Interviewer: The target is arsenate reductase from Alphaproteobacteria: MQNTDVIIYHNPRCATSRNVVGLVRAMGYEPHIIEYLKTPPTPEMLLWLANRANVSIREFLRTKEPAYKKQGLDDETLPDDVIASKMHDYPELINRPIVVCPKGVQLCRPAEKVTNLLILPEE

The starting nanobody, numbered sequentially along its chain, is: QVQLQESGGGLVQPGGSLRLSCAASGFTFSNYWINWVRQAPGEGREWVSSINPGGDGTYYADSVKGRFTIARDNVKNTLYLLMDSLKSDDTAVYYCARVDPGKSGGPATSYSWGQGTQVTVSS

Co-folded model of the target and the binder:
């Protein structure tokens, strides 16, 4: 009945990330949770997520992290694959939550953005 | 068993206000996210608003943000929707809805719905 088509790249210490999990469940979905700090997505997956979201991979960067400047990510000329490799190696750079479902991929900040991706389950 | 009973609907002119109530019984109301959902004639169900168990996390569809306010009273086991600045597009049957719990880590199974309360906005 319920499928598992919703994936959330989650940080349980982040309030927005927790709120998206709660809202997805309230809308009738049981999401598959990936704690990206423990299991970083591969560079290939990060590039895929950005492409599916129709955004630059830089939209998924946490620019306030010390690793952002220390790893040279403020250089706007870097190719995307270099950026993705750094995000894999330093997963604190990954902004959250990123939600994946059949309708699309979105960084859900603020949490309400997730409602654009979901359809209410039929009873 | 789970029971949800909506009230407070009616006929109102554009720009008017209504307050909907949803009386809950048969479950520990304060442990659940609760939703308002609406259905216009010949349309699918549309998510309107959600509230977390504690009542401090509130979420709104873009179509109602700034005009509608969700609230709950965990002592009286009652959910509310305060609707201001009503438009003809708000005409619908309004339901309160709770996701029925699935197994831990499993898919949600269904929603529990009330009977609905009709809101009609006409000039």
């Amino acid at each position: 009945m319920q499928n598992t088509d919703v994936i959330i790249y989650h940080n349980p210490r982040c309030a927005t990330s927790r709120n998206v999990v709660g809202l997805v469940r309230a809308m009738g979905y049981e999401p598959h949770i990936i704690e990206y700090l423990k299991t970083p997505p591969t560079p290939e997956m990060l590039l895929w997520l950005a492409n599916r979201a129709n955004v630059s991979i830089r939209e998924f960067l946490r620019t306030k992290e010390p690793a952002y400047k220390k790893q040279g990510l403020d250089d706007e000329t870097l190719p995307d694959d270099v950026i993705a490799s750094k995000m894999h190696d330093y997963p604190e750079l990954i902004n959250r939550p990123i939600v994946v479902c059949p309708k699309g991929v979105q960084l859900c900040r603020p949490a309400e953005k997730v409602t654009n991706l979901l359809i209410l389950p039929e009873e | 068993q789970v029971q949800l009973q909506e009230s407070g609907g009616g006929l109102v002119q554009p720009g008017g206000s209504l307050r909907l109530s949803c009386a809950a019984s048969g479950f520990t109301f304060s442990n659940y996210w609760i939703n308002w959902v609406r259905q216009a004639p010949g349309e699918g169900r549309e998510w309107v608003s959600s509230i977390n168990p504690g009542g401090d996390g509130t979420y709104y569809a873009d179509s109602v943000k700034g005009r509608f306010t969700i609230a709950r009273d965990n002592v009286k086991n009652t959910l509310y929707l305060l609707m201001d600045s009503l438009k003809s597009d708000d005409t619908a049957v309004y339901y309160c809805a709770r996701v029925d719990p699935g197994k831990s880590g499993g898919p949600a199974t269904s929603y529990s719905w009330g009977q609905g309360t009709q809101v009609t906005v006409s000039s």

Designer: All structures and binding effects here come from a computer model, not from measurement.

Interviewer: What happens with Y59M, in the binder's CDR2?

Designer: It is predicted to diminish binding sharply. Y59 hydrogen-bonds to target N19 and rests against target L23 and E112, all in helices. With methionine, the model cannot place the binder reliably, so a flexible chain may be a poor substitute for the broad ring.

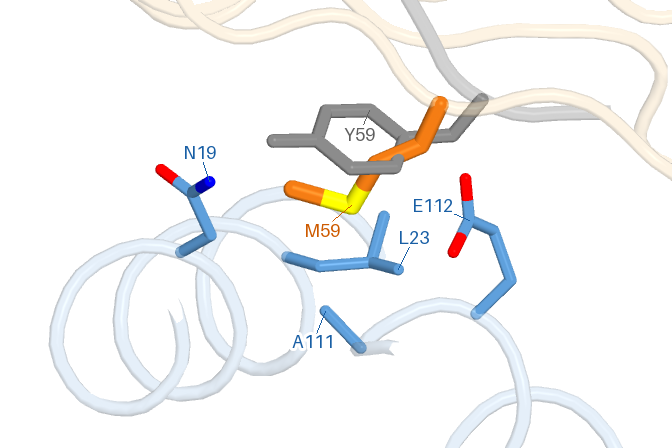
Y59M is shown with the old side chain gray, the new one orange, and target N19, L23 and E112 blue. Each close-up shows one of several predicted models, with close polar atoms joined by dashes; the text counts only contacts that most of the models share.

Interviewer: And N35M in CDR1, with A108N and Y111M in CDR3?

Designer: That mutant comes out far behind. N35 and Y111 both hydrogen-bond to the target backbone at A26, Y111 also bonds at M27, and A108 lies against target G28. No dependable arrangement survives, and the blame cannot be divided among the swaps.

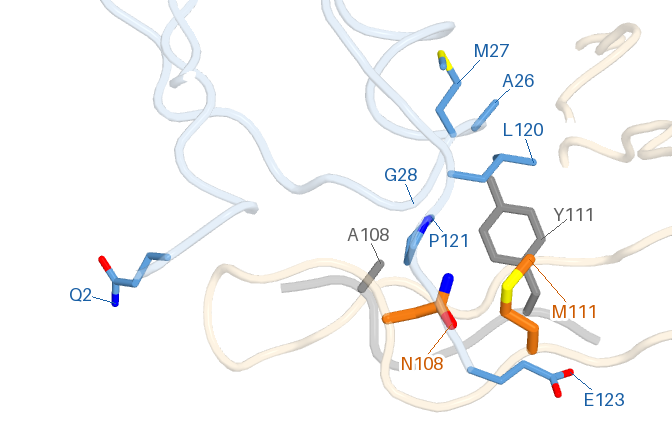
Y111M and A108N appear beside target A26, M27, G28 and P121.

Interviewer: What about Y59N with G105R?

Designer: It is inferior by the score. N59 still meets target L23 and E112 but loses N19. In CDR3, G105 only grazes target E30, and arginine finds no lasting partner. Asparagine's shorter reach may explain the loss.

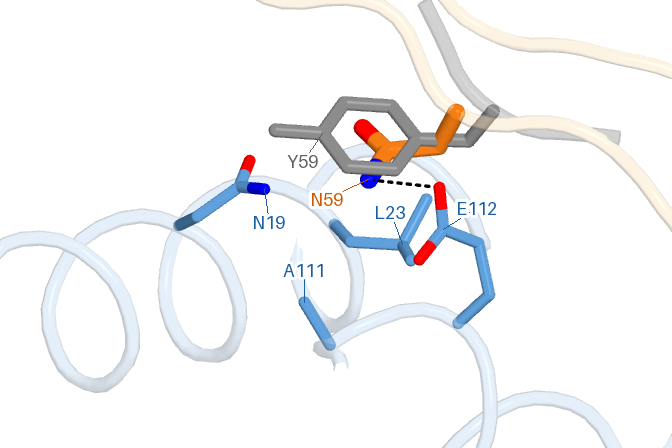
Y59N is drawn with target N19, L23 and E112.

Interviewer: How does W33V fare, in CDR1?

Designer: It is predicted to be very harmful. W33 covers target G22, L23 and A26, where the small glycine and alanine plausibly leave room for a wide ring against the helix. With valine, no convincing complex forms.

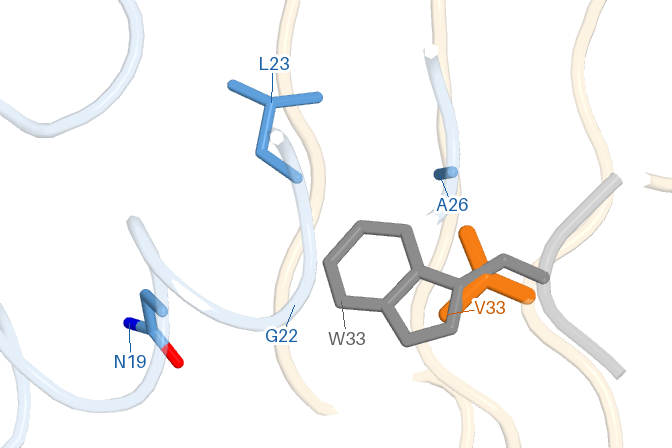
W33V is shown near target G22, L23 and A26.

Interviewer: Suppose Y59N is paired with V99T?

Designer: The mutant falls far behind, with no trustworthy placement. V99, in CDR3, normally sits against target A26 and G28. Threonine is similar in size but polar, which may suit that patch poorly, though Y59N could contribute too.

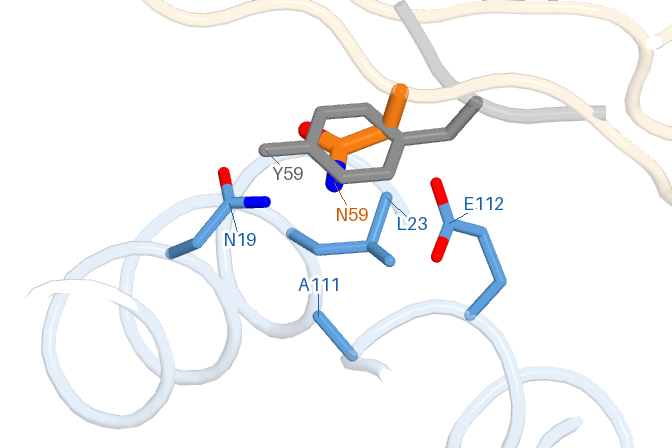
Y59N appears with target N19, L23, A111 and E112.

Interviewer: What does S50E do, in CDR2?

Designer: It is predicted to diminish binding greatly. Serine just brushes target L23, and with glutamate the binder's position becomes uncertain. A longer, charged side chain is probably hard to accommodate beside that leucine.

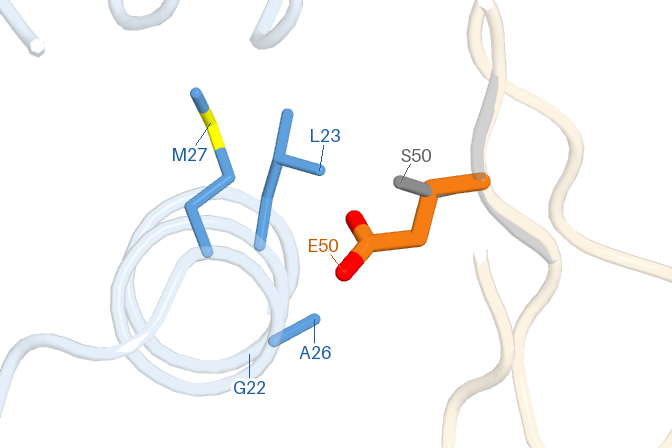
S50E is laid onto the earlier design's pose, near target L23, A26 and M27.

Interviewer: And V99I, P107A and Y111F, all in CDR3?

Designer: Together they come out ahead, replacing the starting design as the reference. F111 keeps tyrosine's contacts with target M27, G28 and P121 without its hydrogen bonds, so the hydroxyl appears dispensable. I99 keeps target G28 but loses A26, and position 107 trades a faint touch on target E30 for one on P121. These contacts do not explain the gain.

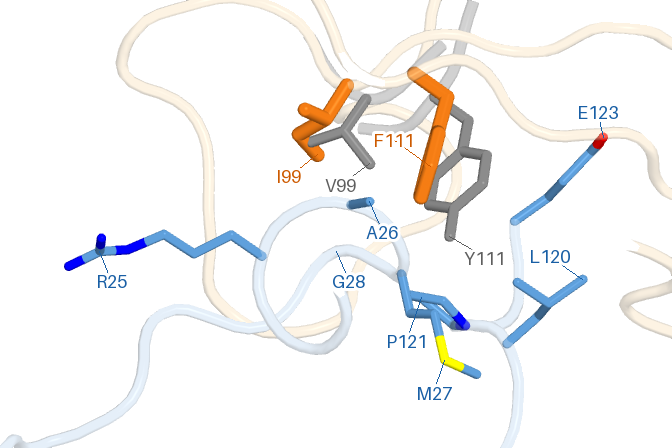
Y111F and V99I are drawn with target A26, M27, G28 and P121.

Interviewer: What about W33Y?

Designer: It is far inferior by the score. Tryptophan's fit over target G22, L23 and A26 gives way to an unresolved complex. An aromatic ring alone seems insufficient, and the larger indole probably matters.

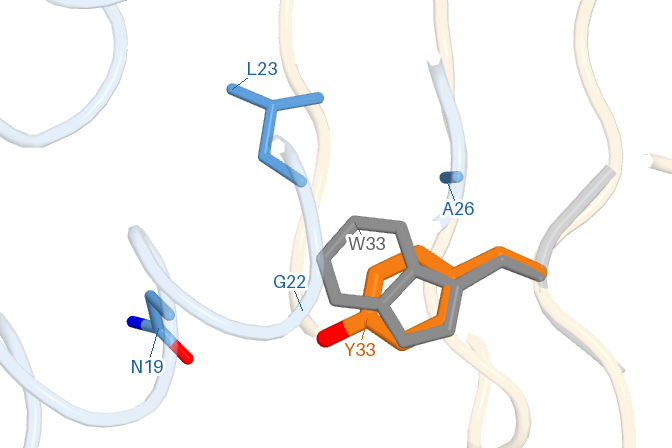
W33Y is overlaid on the earlier design's pose, beside target G22, L23 and A26.

Interviewer: How do Y59V and I99D fare?

Designer: They are predicted to be highly harmful. In the reference, Y59 spans target N19, L23, A111 and E112, while I99 meets target G28. The mutant has no reliable binding geometry. Losing the ring, burying a charge, or both could be responsible.

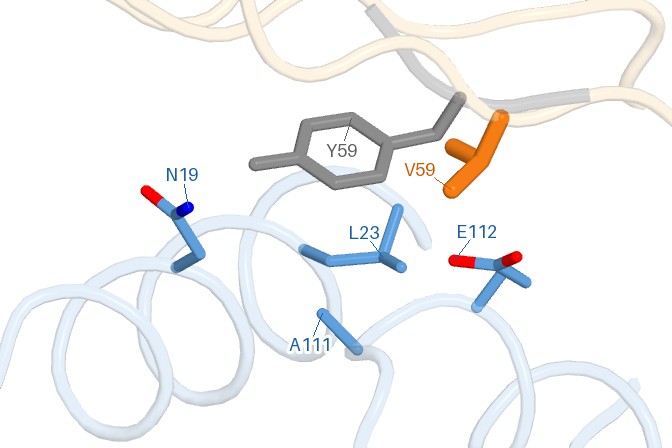
Y59V is shown against target N19, L23, A111 and E112.

Interviewer: And W33K, G105Y and F111M?

Designer: That combination lands far behind, again without a credible placement. It removes the rings covering target G22, L23 and A26 and target M27, G28 and P121. It also adds bulk where G105 skims target T4 and G28. No single cause can be picked out.

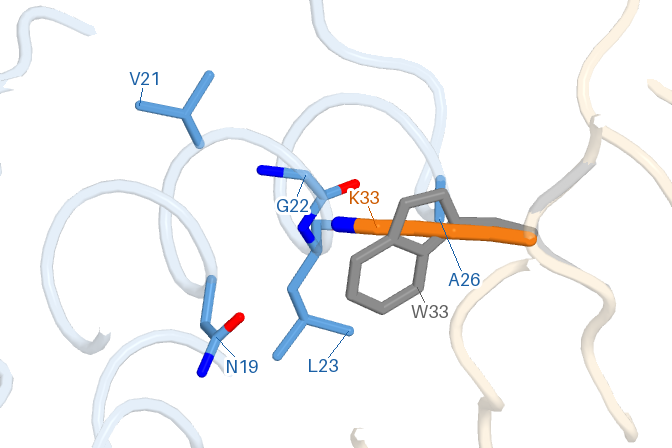
W33K is laid onto the earlier design's pose, near target G22, L23 and A26.

Interviewer: What happens with W33N, S104Q and F111L?

Designer: Binding is predicted to diminish. The binder sits differently, with N33 hydrogen-bonding to the backbone of target A26 and touching G28, but leaving G22 and L23. Q104 loses serine's light contacts, and L111 only grazes target I119, L120 and E122. The new hydrogen bond apparently cannot make up for the lost ring contacts.

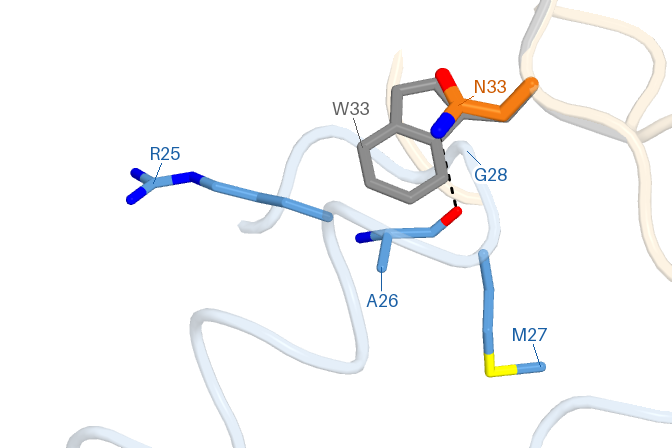
W33N appears near target A26 and G28, with the old binder laid onto the new pose.

Interviewer: What does A108Y do?

Designer: It is predicted to boost binding, and it joins the reference. By this point A108 has no stable target contact, and tyrosine just brushes target G28. The gain belongs to this swap, although so light a touch hardly explains it.

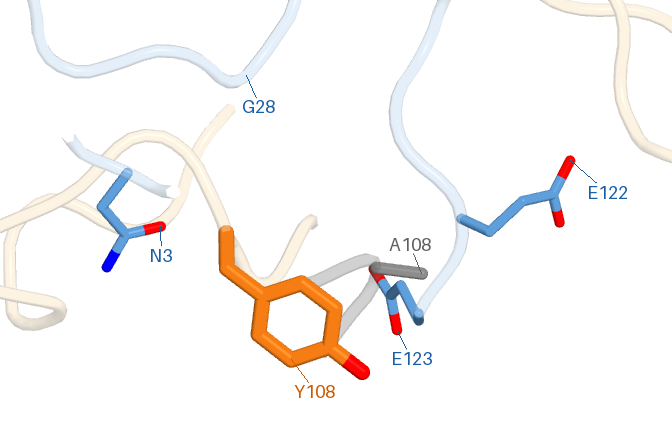
A108Y is shown near target N3, G28 and E123, with the old binder laid onto the new pose.

Interviewer: And G57S, in CDR2, with I99V?

Designer: The pair is superior by the score, and both swaps carry forward. S57 lightly touches target N19, where glycine has no steady partner. The restored V99 rests on target A26, whereas isoleucine rests on G28. Either swap could supply the benefit.

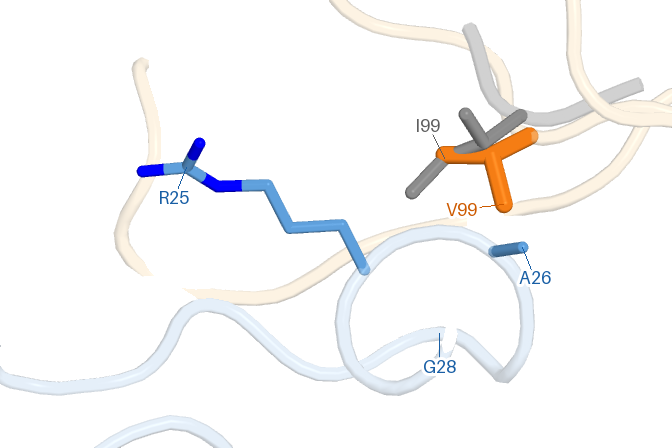
I99V is drawn with target R25, A26 and G28.

Interviewer: How about Y59M, G102P and F111R?

Designer: This mutant comes out far behind. F111 lies against target M27 and G28, and its backbone hydrogen-bonds to target E123, but R111 meets only L120. M59 keeps target L23 and E112, trading A111 for N19. P102 gains target R25, and other contacts appear, including a backbone hydrogen bond from binder A107 to target E30. Those additions seemingly cannot compensate for the missing rings.

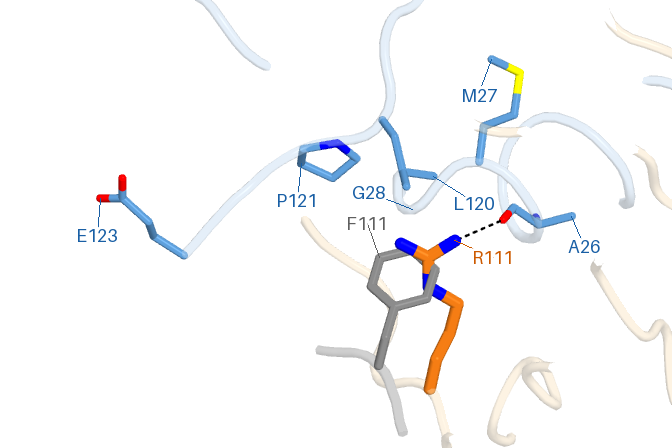
F111R appears beside target M27, G28, L120 and E123.

Interviewer: What about G102P with K103R and T109A?

Designer: They are predicted to be harmless but no help, so the reference stays. Positions 102 and 103 have no sustained target contact before or after. Like threonine, A109 touches target G28 and hydrogen-bonds to its backbone. Alanine does so through its own backbone, which suggests the hydroxyl is unnecessary. Binder A107 also gains a backbone bond to target E30, with no net benefit.

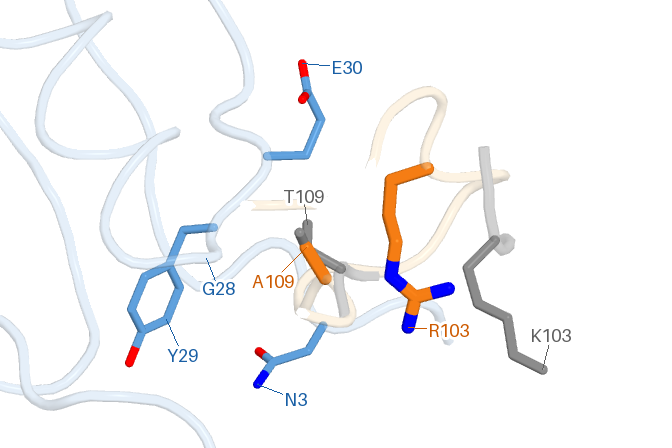
T109A and K103R are shown with target G28, Y29 and E30.

Interviewer: And A107P, Y108A and F111R?

Designer: That mutant is inferior by the score. The binder shifts, R111 holds no steady contact, W33 loses target A26, and framework V37 loses target L120. Positions 107 and 108 give up faint touches on target N3. P107 now skims target G28 and E30, while A108 settles against R25, G28 and Y29, with a backbone bond to G28. Binder S57 also bonds to target N19. Both mutants containing F111R fall behind despite new contacts, which points to that swap without isolating it.

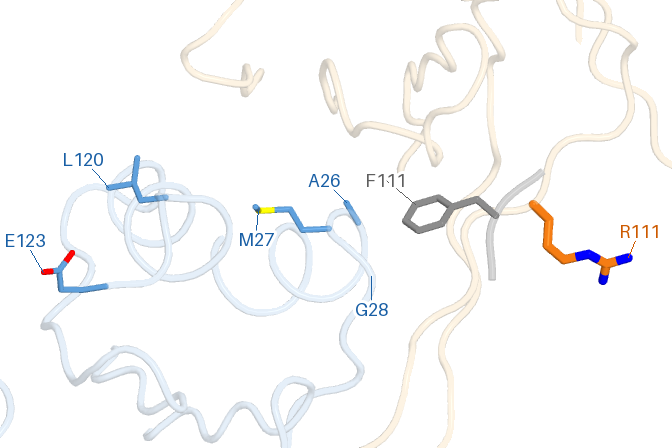
F111R is drawn near target A26, M27, G28 and L120.

Interviewer: Which design is best overall?

Designer: The one carrying G57S, P107A, A108Y and Y111F. It comes out far ahead of the start in the prediction, with a moderately confident interface.

Its sequence is: QVQLQESGGGLVQPGGSLRLSCAASGFTFSNYWINWVRQAPGEGREWVSSINPGGDSTYYADSVKGRFTIARDNVKNTLYLLMDSLKSDDTAVYYCARVDPGKSGGAYTSFSWGQGTQVTVSS

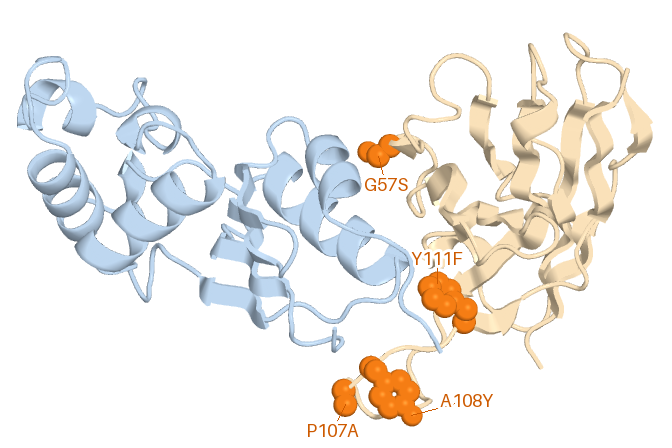
The whole final complex shows the target in pale blue and the binder in pale orange, with side chains that differ from the start as orange spheres.

Interviewer: What does this target want from a binder?

Designer: The predictions favor broad, mostly nonpolar cover over the target helix from G22 to M27 and the adjoining G28. On the binder, that means tryptophan at 33, where even tyrosine falls short, and tyrosine at 59, against target L23, A111 and E112. At 111 they favor an aromatic ring over target M27 and G28. Phenylalanine serves, though every swap there comes with others.

A small hydrophobic residue such as valine appears to suit 99, beside target A26. Binder N35 and T109 hydrogen-bond to the target backbone, with alanine apparently tolerated at 109. Framework V37 and W47 together cover target M27, T115 and L120, but alternatives there are untested.

The predictions argue against replacing the central rings with smaller or flexible side chains, against glutamate at 50, and more tentatively against polar or charged residues at 99 and arginine at 111. They favor keeping that core and varying lightly engaged positions such as 108, and they do not reward extra contacts gained at the core's expense.